Nanobody variants against the UPF0102 protein Cha6605_3399

The starting design is a nanobody that sits against a helix and the neighboring strands and loops of its target, the cyanobacterial UPF0102 protein Cha6605_3399.

Target sequence: MNTGKQGEEVVAQWLTHRGGKILHHRWRWKRGEIDLIAIEADTLLFIEVKTRNRANWDADGLLAITPQKQATIVRSAELFLLKYPHLSEYPCRFDVAIVRHQPIDRSIVGIPLQIVTDLTTDERWLLLDYITSAFDGV

Starting nanobody: QLQLVESGGGLVQAGGSLRLSCTASGSAHRMGWFRQGPGKEREFVASIYGVTQQTYYVDSVKGRFTISRDNAKNTLYLQMNSLKSEDTAVYYCAAFASWSSDGFDHWGKGTRVTVSS

Backbone model:
Amino acid sequence: MNTGKQGEEVVAQWLTHRGGKILHHRWRWKRGEIDLIAIEADTLLFIEVKTRNRANWDADGLLAITPQKQATIVRSAELFLLKYPHLSEYPCRFDVAIVRHQPIDRSIVGIPLQIVTDLTTDERWLLLDYITSAFDGV
Amino acid sequence: QLQLVESGGGLVQAGGSLRLSCTASGSAHRMGWFRQGPGKEREFVASIYGVTQQTYYVDSVKGRFTISRDNAKNTLYLQMNSLKSEDTAVYYCAAFASWSSDGFDHWGKGTRVTVSS
Repeated sequence: MNTGKQGEEVVAQWLTHRGGKILHHRWRWKRGEIDLIAIEADTLLFIEVKTRNRANWDADGLLAITPQKQATIVRSAELFLLKYPHLSEYPCRFDVAIVRHQPIDRSIVGIPLQIVTDLTTDERWLLLDYITSAFDGV
Repeated sequence: QLQLVESGGGLVQAGGSLRLSCTASGSAHRMGWFRQGPGKEREFVASIYGVTQQTYYVDSVKGRFTISRDNAKNTLYLQMNSLKSEDTAVYYCAAFASWSSDGFDHWGKGTRVTVSS
């Protein structure tokens, strides 16, 4: 995956700035995968990071998580708890972060929650929205 | 609110078998069985996840008890084989109702299992 790490990095920085602790980036085990896993206020967060192109911006970020994708994320979260059973008693939440990737010279529309700039490529990553409890996984 | 109703308890001879059922009023992320013997604290027996259906058992029941669930019927089962007198207890169905639960937060009223020698 070409630029997924950088989209995850802007989300990770924002979470850290607000007191969260990042546990894993792009966690993978037994065909399960989760973009970002963190703890914030004693809640275990399973975070899907979506990079938006302009064509599909609309308010469909929450609606773009299909039931099939939700089930895949839930399966991955169960696998995570199986591998790390000491975390199985934490309250859990499924969140979605909406990220945009654009050149550094393009104007920013609106107020992003976080910006990370890559000066080696002259590009930046904008955390546009963070949707807590995007689905309940049951 | 998620409701859990156990059934299947009774009196059984040592070495015998018994199957417990628990009907849930809806879906739950993780379900399990606990038991409380006379004069003892409630203890964990077994649990099962909703999607992967991965299971976990306390050591004292491994190889003798099997937990399973039928998600279409919202029903949890505990097949108990090779029963021993120390398995005598009230058995409780329990659930993490949602992923936001901070542990098993929903409980049935229990079903009594008595294993006689």

Numbering runs sequentially along each chain, without an antibody scheme. In the binder's CDR2 loop, Y49, V51, T52 and Q54 lie along the target helix from V74 to L82, while G50, V51 and T52 hydrogen-bond to target E78. From CDR3, W99 reaches between that helix and target strand residues F46, C92 and F94. In CDR1, S27 rests on target V138.

All structures and outcomes here are computed predictions, not measurements. Each variant is made from, and compared with, the best design so far, called the template.

1. Q: What do the CDR3 mutations F96R and D102T do together? A: They are predicted to improve binding greatly. F96 only grazes target S88 and E89, whereas R96 hydrogen-bonds to the backbone of target S88 and Y90. Position 102 rests on target P91 before and after. Arginine's hydrogen-bond donors plausibly suit these backbone carbonyls, and removing a negative charge near target E89 may help, but neither mutation can be credited alone. Both enter the template.

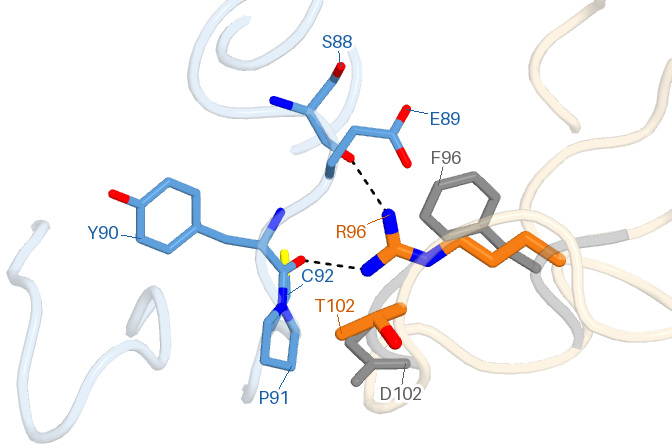
F96R and D102T, with old side chains in gray, new ones in orange and target residues S88 to C92 in blue. Only one of the repeated predictions is pictured each time, with dashes for its possible hydrogen bonds; the text counts only contacts that most of the models share.

2. Q: What happens with W99Y, which exchanges one aromatic residue for another? A: Computed binding goes down sharply. W99 fills a largely hydrophobic pocket that includes target V74, A77, L81 and F94, and hydrogen-bonds to the backbone of target G137. The variant has no reliable pose, but tyrosine is probably too small, and its hydroxyl poorly placed, to do the same. W99 stays.

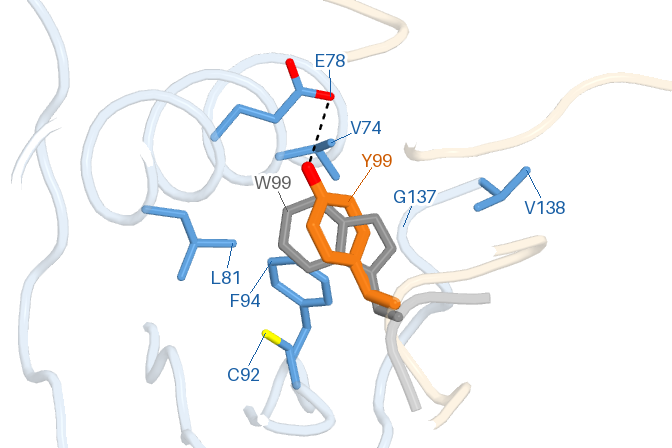
W99Y among target V74, E78, L81, C92, F94 and G137.

3. Q: How does Y49K in CDR2 fare alongside S101L in CDR3? A: The pair is predicted to be very damaging. In the template, Y49 lies against target E78 and L81, while S101 skims target Y90 and P91. The variant cannot be placed with confidence. Losing the ring against the helix may matter, though the two effects cannot be separated. Neither is kept.

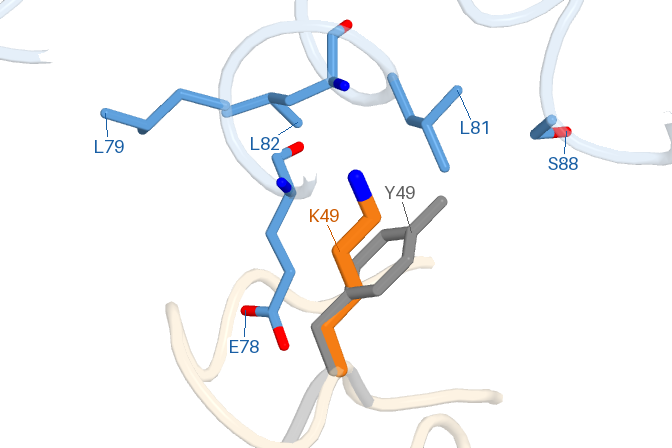
Y49K laid onto the earlier design's pose, with target E78, L79, L81, L82 and S88.

4. Q: What does S100F do in CDR3? A: It is predicted to impair binding. In this template S100 makes only slight contact with target P91 and C92. F100 leans on target T43 and P91 and forms a backbone hydrogen bond with C92. These added contacts do not explain the decline, and serine stays.

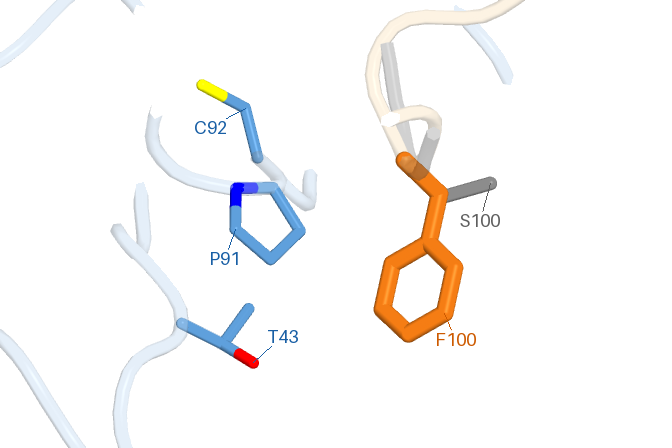
S100F beside target T43, P91 and C92.

5. Q: What comes of combining R96K and W99F? A: Computed binding falls steeply. K96 keeps arginine's hydrogen bonds to target S88 and Y90. F99 stays in the pocket but loses contact with target F46 and E78 and, having no ring NH, the hydrogen bond to G137. Binder G50 also loses its bond to target E78. The contacts point toward position 99, although this variant does not isolate it. Both mutations are dropped.

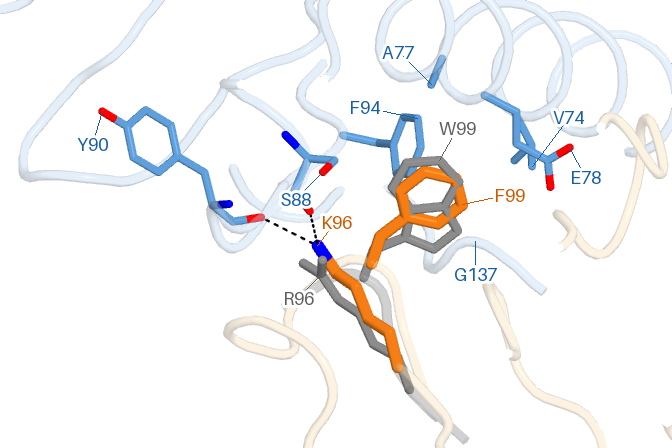
W99F and R96K with target V74, E78, S88, Y90, F94 and G137.

6. Q: How do Y49R and T52H, both in CDR2, compare with the template? A: They are predicted to impair binding severely. Y49 covers part of the target helix, and T52 touches target L79 while hydrogen-bonding to E78 through both backbone and side chain. No dependable pose emerges for the variant. Arginine might seem a natural partner for E78, but the existing fit probably matters more than added charge. The template is unchanged.

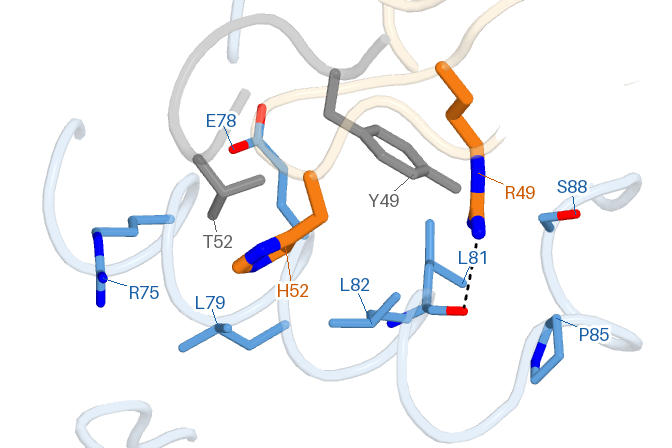
Y49R and T52H with target R75, E78, L79, L81 and L82.

7. Q: What does W99F do by itself? A: Computed binding again drops a long way, and this time the pose is uncertain. The mutation therefore needs no help from R96K to cause a large loss. Taken with W99Y, this suggests that the pocket favors tryptophan's larger double ring, and perhaps its NH. W99 is retained.

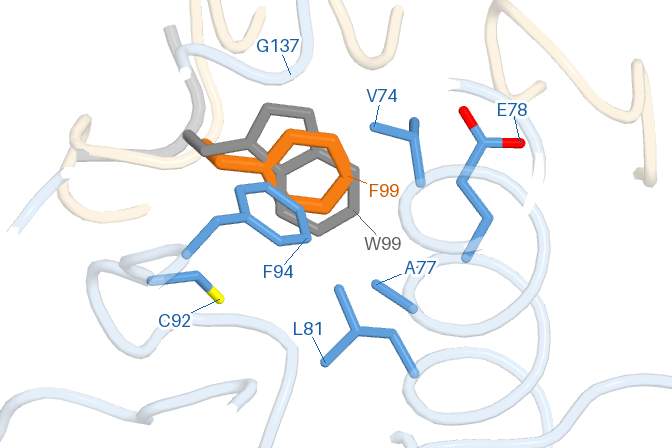
W99F among target V74, A77, L81, C92, F94 and G137.

8. Q: What is the effect of H29Q in CDR1? A: Computed binding goes up. Both residues only brush target E78, L81 and V138, so the direct contacts offer no explanation. Elsewhere, binder G103 gains a backbone-to-backbone hydrogen bond with target E89, while T102 leaves target P91. The benefit may come indirectly, through the way CDR3 settles. Q29 joins the template.

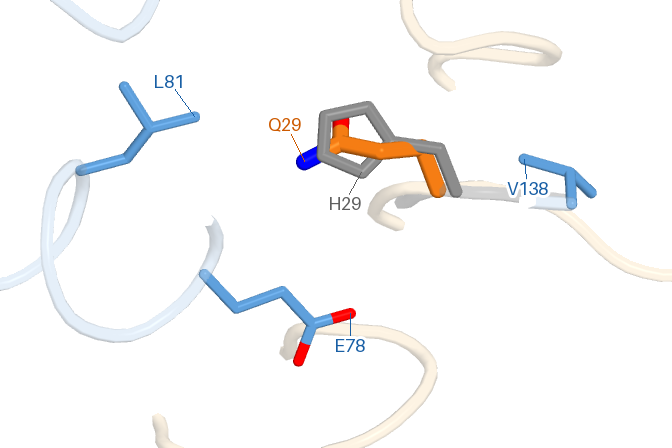
H29Q near target E78, L81 and V138.

9. Q: How does G103Y in CDR3 fare? A: It is predicted to be damaging. Tyrosine lies against target E89, but glycine's backbone hydrogen bond to that residue disappears, as does the salt bridge from binder R30 to E89. A bulky ring seems a poor trade for these polar contacts, so G103 stays.

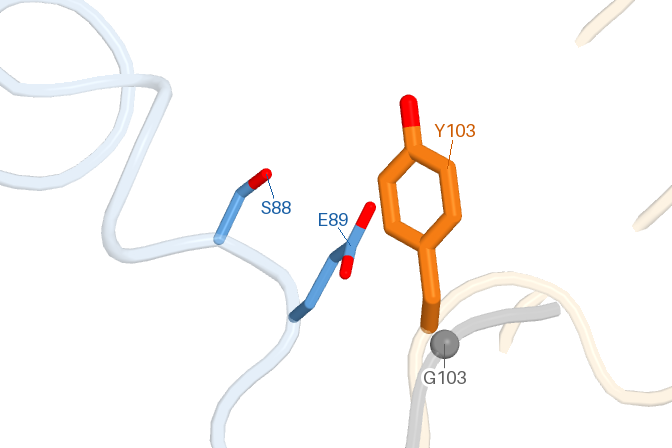
G103Y beside target S88 and E89.

10. Q: What does R96M, which keeps a long side chain but removes its charge, do? A: Computed binding goes down. Methionine cannot donate arginine's hydrogen bonds to the backbone of target S88 and Y90, and it scarcely reaches S88. Binder R30 and G103 also lose their bonds to target E89, although T102 returns to target P91. Position 96 appears to need a donor, and arginine remains.

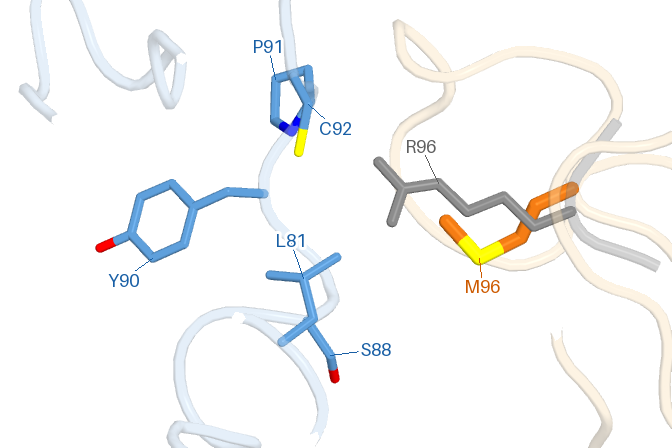
R96M with target L81, S88, Y90, P91 and C92.

11. Q: What follows from Y49A alone? A: It is predicted to impair binding. Alanine loses target L81 and hardly meets E78. Binder S27, Y56 and T102 pick up contacts, but T52 leaves target L79, and R30 and G103 lose their bonds to target E89. The tyrosine ring probably helps seat the whole binder as well as covering the helix. It stays in the template.

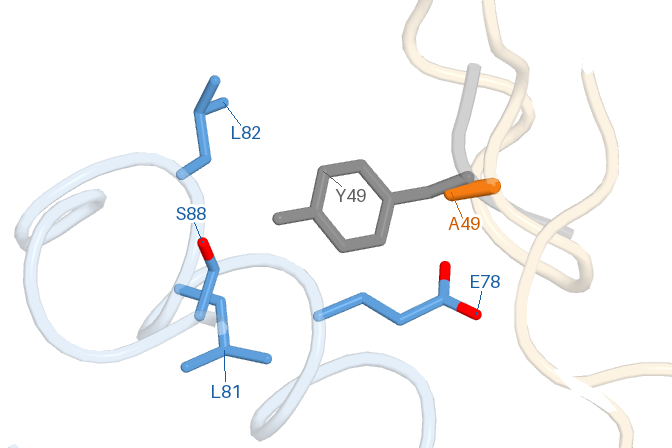
Y49A with target E78, L81, L82 and S88.

12. Q: What happens with R30Y in CDR1? A: Computed binding goes down by a wide margin. R30 forms a salt bridge with target E89, whereas Y30 finds no stable contact with the target. Binder G50 also loses its hydrogen bond to target E78. A positive charge seems well suited to facing this loop glutamate, and R30 is kept.

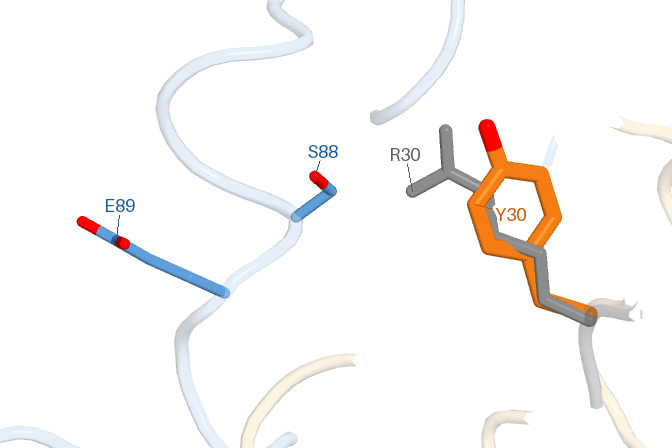
R30Y near target S88 and E89.

13. Q: And what of A28T, in the same loop? A: It is predicted to be tolerated, with essentially no change. Alanine and threonine both just graze target V138, suggesting that this position contributes little directly. The template keeps A28.

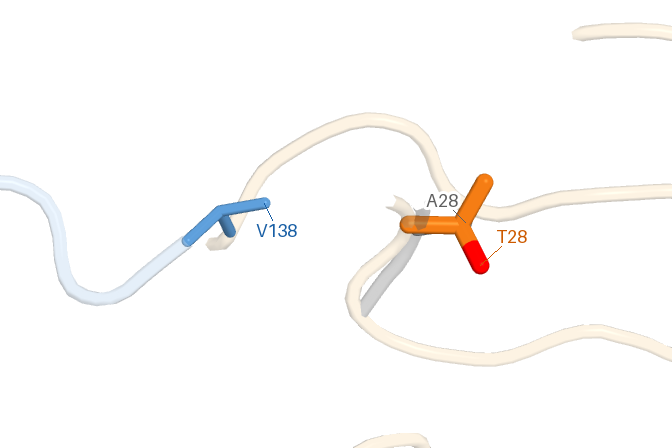
A28T beside target V138.

14. Q: What does Q54G do in CDR2? A: It is predicted to be advantageous. Q54 rests on target L82, which glycine hardly reaches, while binder T102 regains contact with target P91. The lost local contact does not account for the gain, though glycine may let the loop turn more comfortably beside the helix. G54 is carried forward.

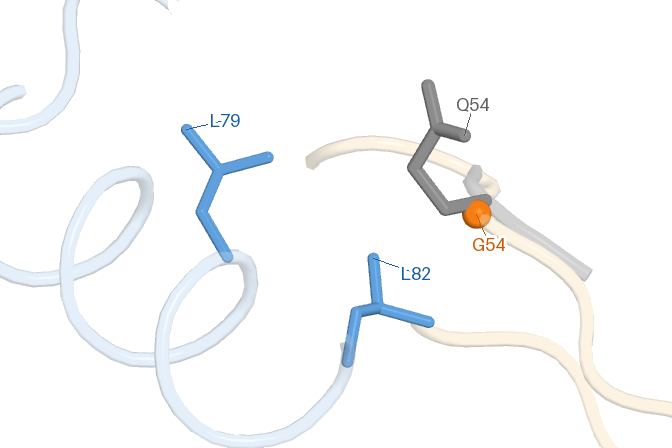
Q54G near target L79 and L82.

15. Q: How does T102G in CDR3 compare? A: Computed binding stays about level. Threonine's contact with target P91 gives way to faint contacts with target E89, Y90 and P91, and binder G103 loses its backbone bond to E89. These interactions appear dispensable here, or else something offsets their loss. The template keeps T102.

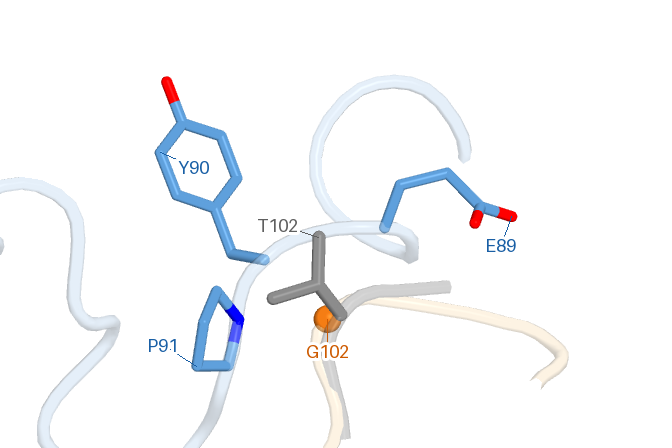
T102G with target E89, Y90 and P91.

16. Q: What is the result of F104L, near the end of CDR3? A: It is predicted to impair binding. Both side chains make only marginal contact with target E89, so the interface contacts leave this unexplained. Phenylalanine may support the loop from within the nanobody, and it is retained.

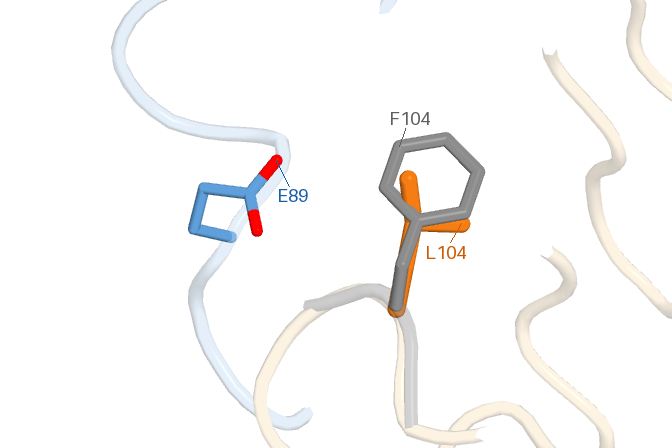
F104L near target E89.

17. Q: What do Y49D and Y56A, in and beside CDR2, do together? A: They are predicted to be highly damaging. In the template, Y49 covers target E78, L81 and L82, and Y56 lies on target P85. The variant's pose is unreliable. Removing both rings probably uncovers hydrophobic surface, and aspartate may repel target E78, but each mutation's share is unknown. Neither is adopted.

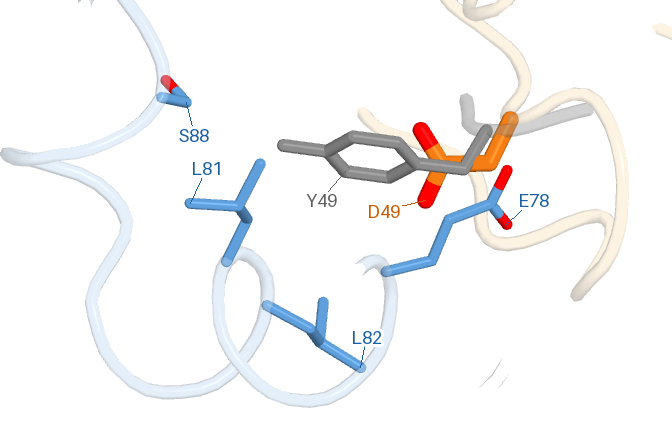
Y49D with target E78, L81, L82 and S88.

The best design overall carries H29Q, Q54G, F96R and D102T. It is predicted to bind far better than the start, and its interface is modelled with confidence.

Final nanobody: QLQLVESGGGLVQAGGSLRLSCTASGSAQRMGWFRQGPGKEREFVASIYGVTQGTYYVDSVKGRFTISRDNAKNTLYLQMNSLKSEDTAVYYCAARASWSSTGFDHWGKGTRVTVSS

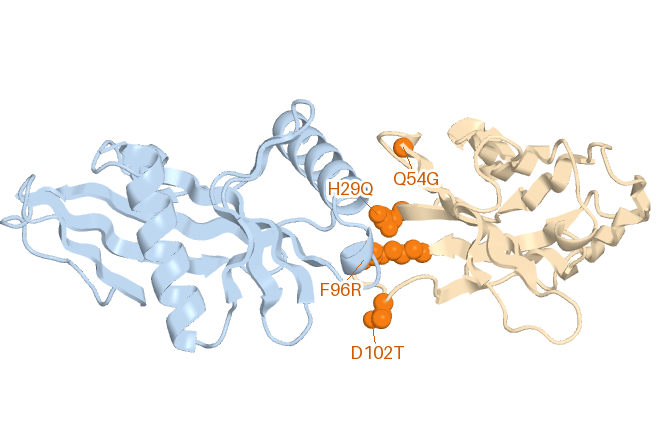
The final complex, with the target in pale blue, the binder in pale orange and side chains that differ from the start as orange spheres.

Against this target, the predictions favor tryptophan at binder position 99, filling the pocket lined by target V74, A77, L81 and F94 and pairing its backbone with C92. Along the helix, they favor tyrosine at 49 over target L81 and L82, with binder G50, V51 and T52 hydrogen-bonding to target E78.

Around target S88 to Y90, the preferred partners are polar. Binder R96 donates hydrogen bonds to the backbone, and R30 reaches target E89 in earlier templates and S88 in the final design. Glycine at 103 allows backbone pairing with target E89. Binder Q29, G54 and F104 are also favored, for less evident reasons, while positions 28 and 102 tolerate the small residues tried.

The predictions argue against smaller rings at 99, alanine at 49, bulky aromatics at 100 or 103, and uncharged replacements for R30 or R96. Charged residues at 49 also look unfavorable, although they appear only alongside other mutations.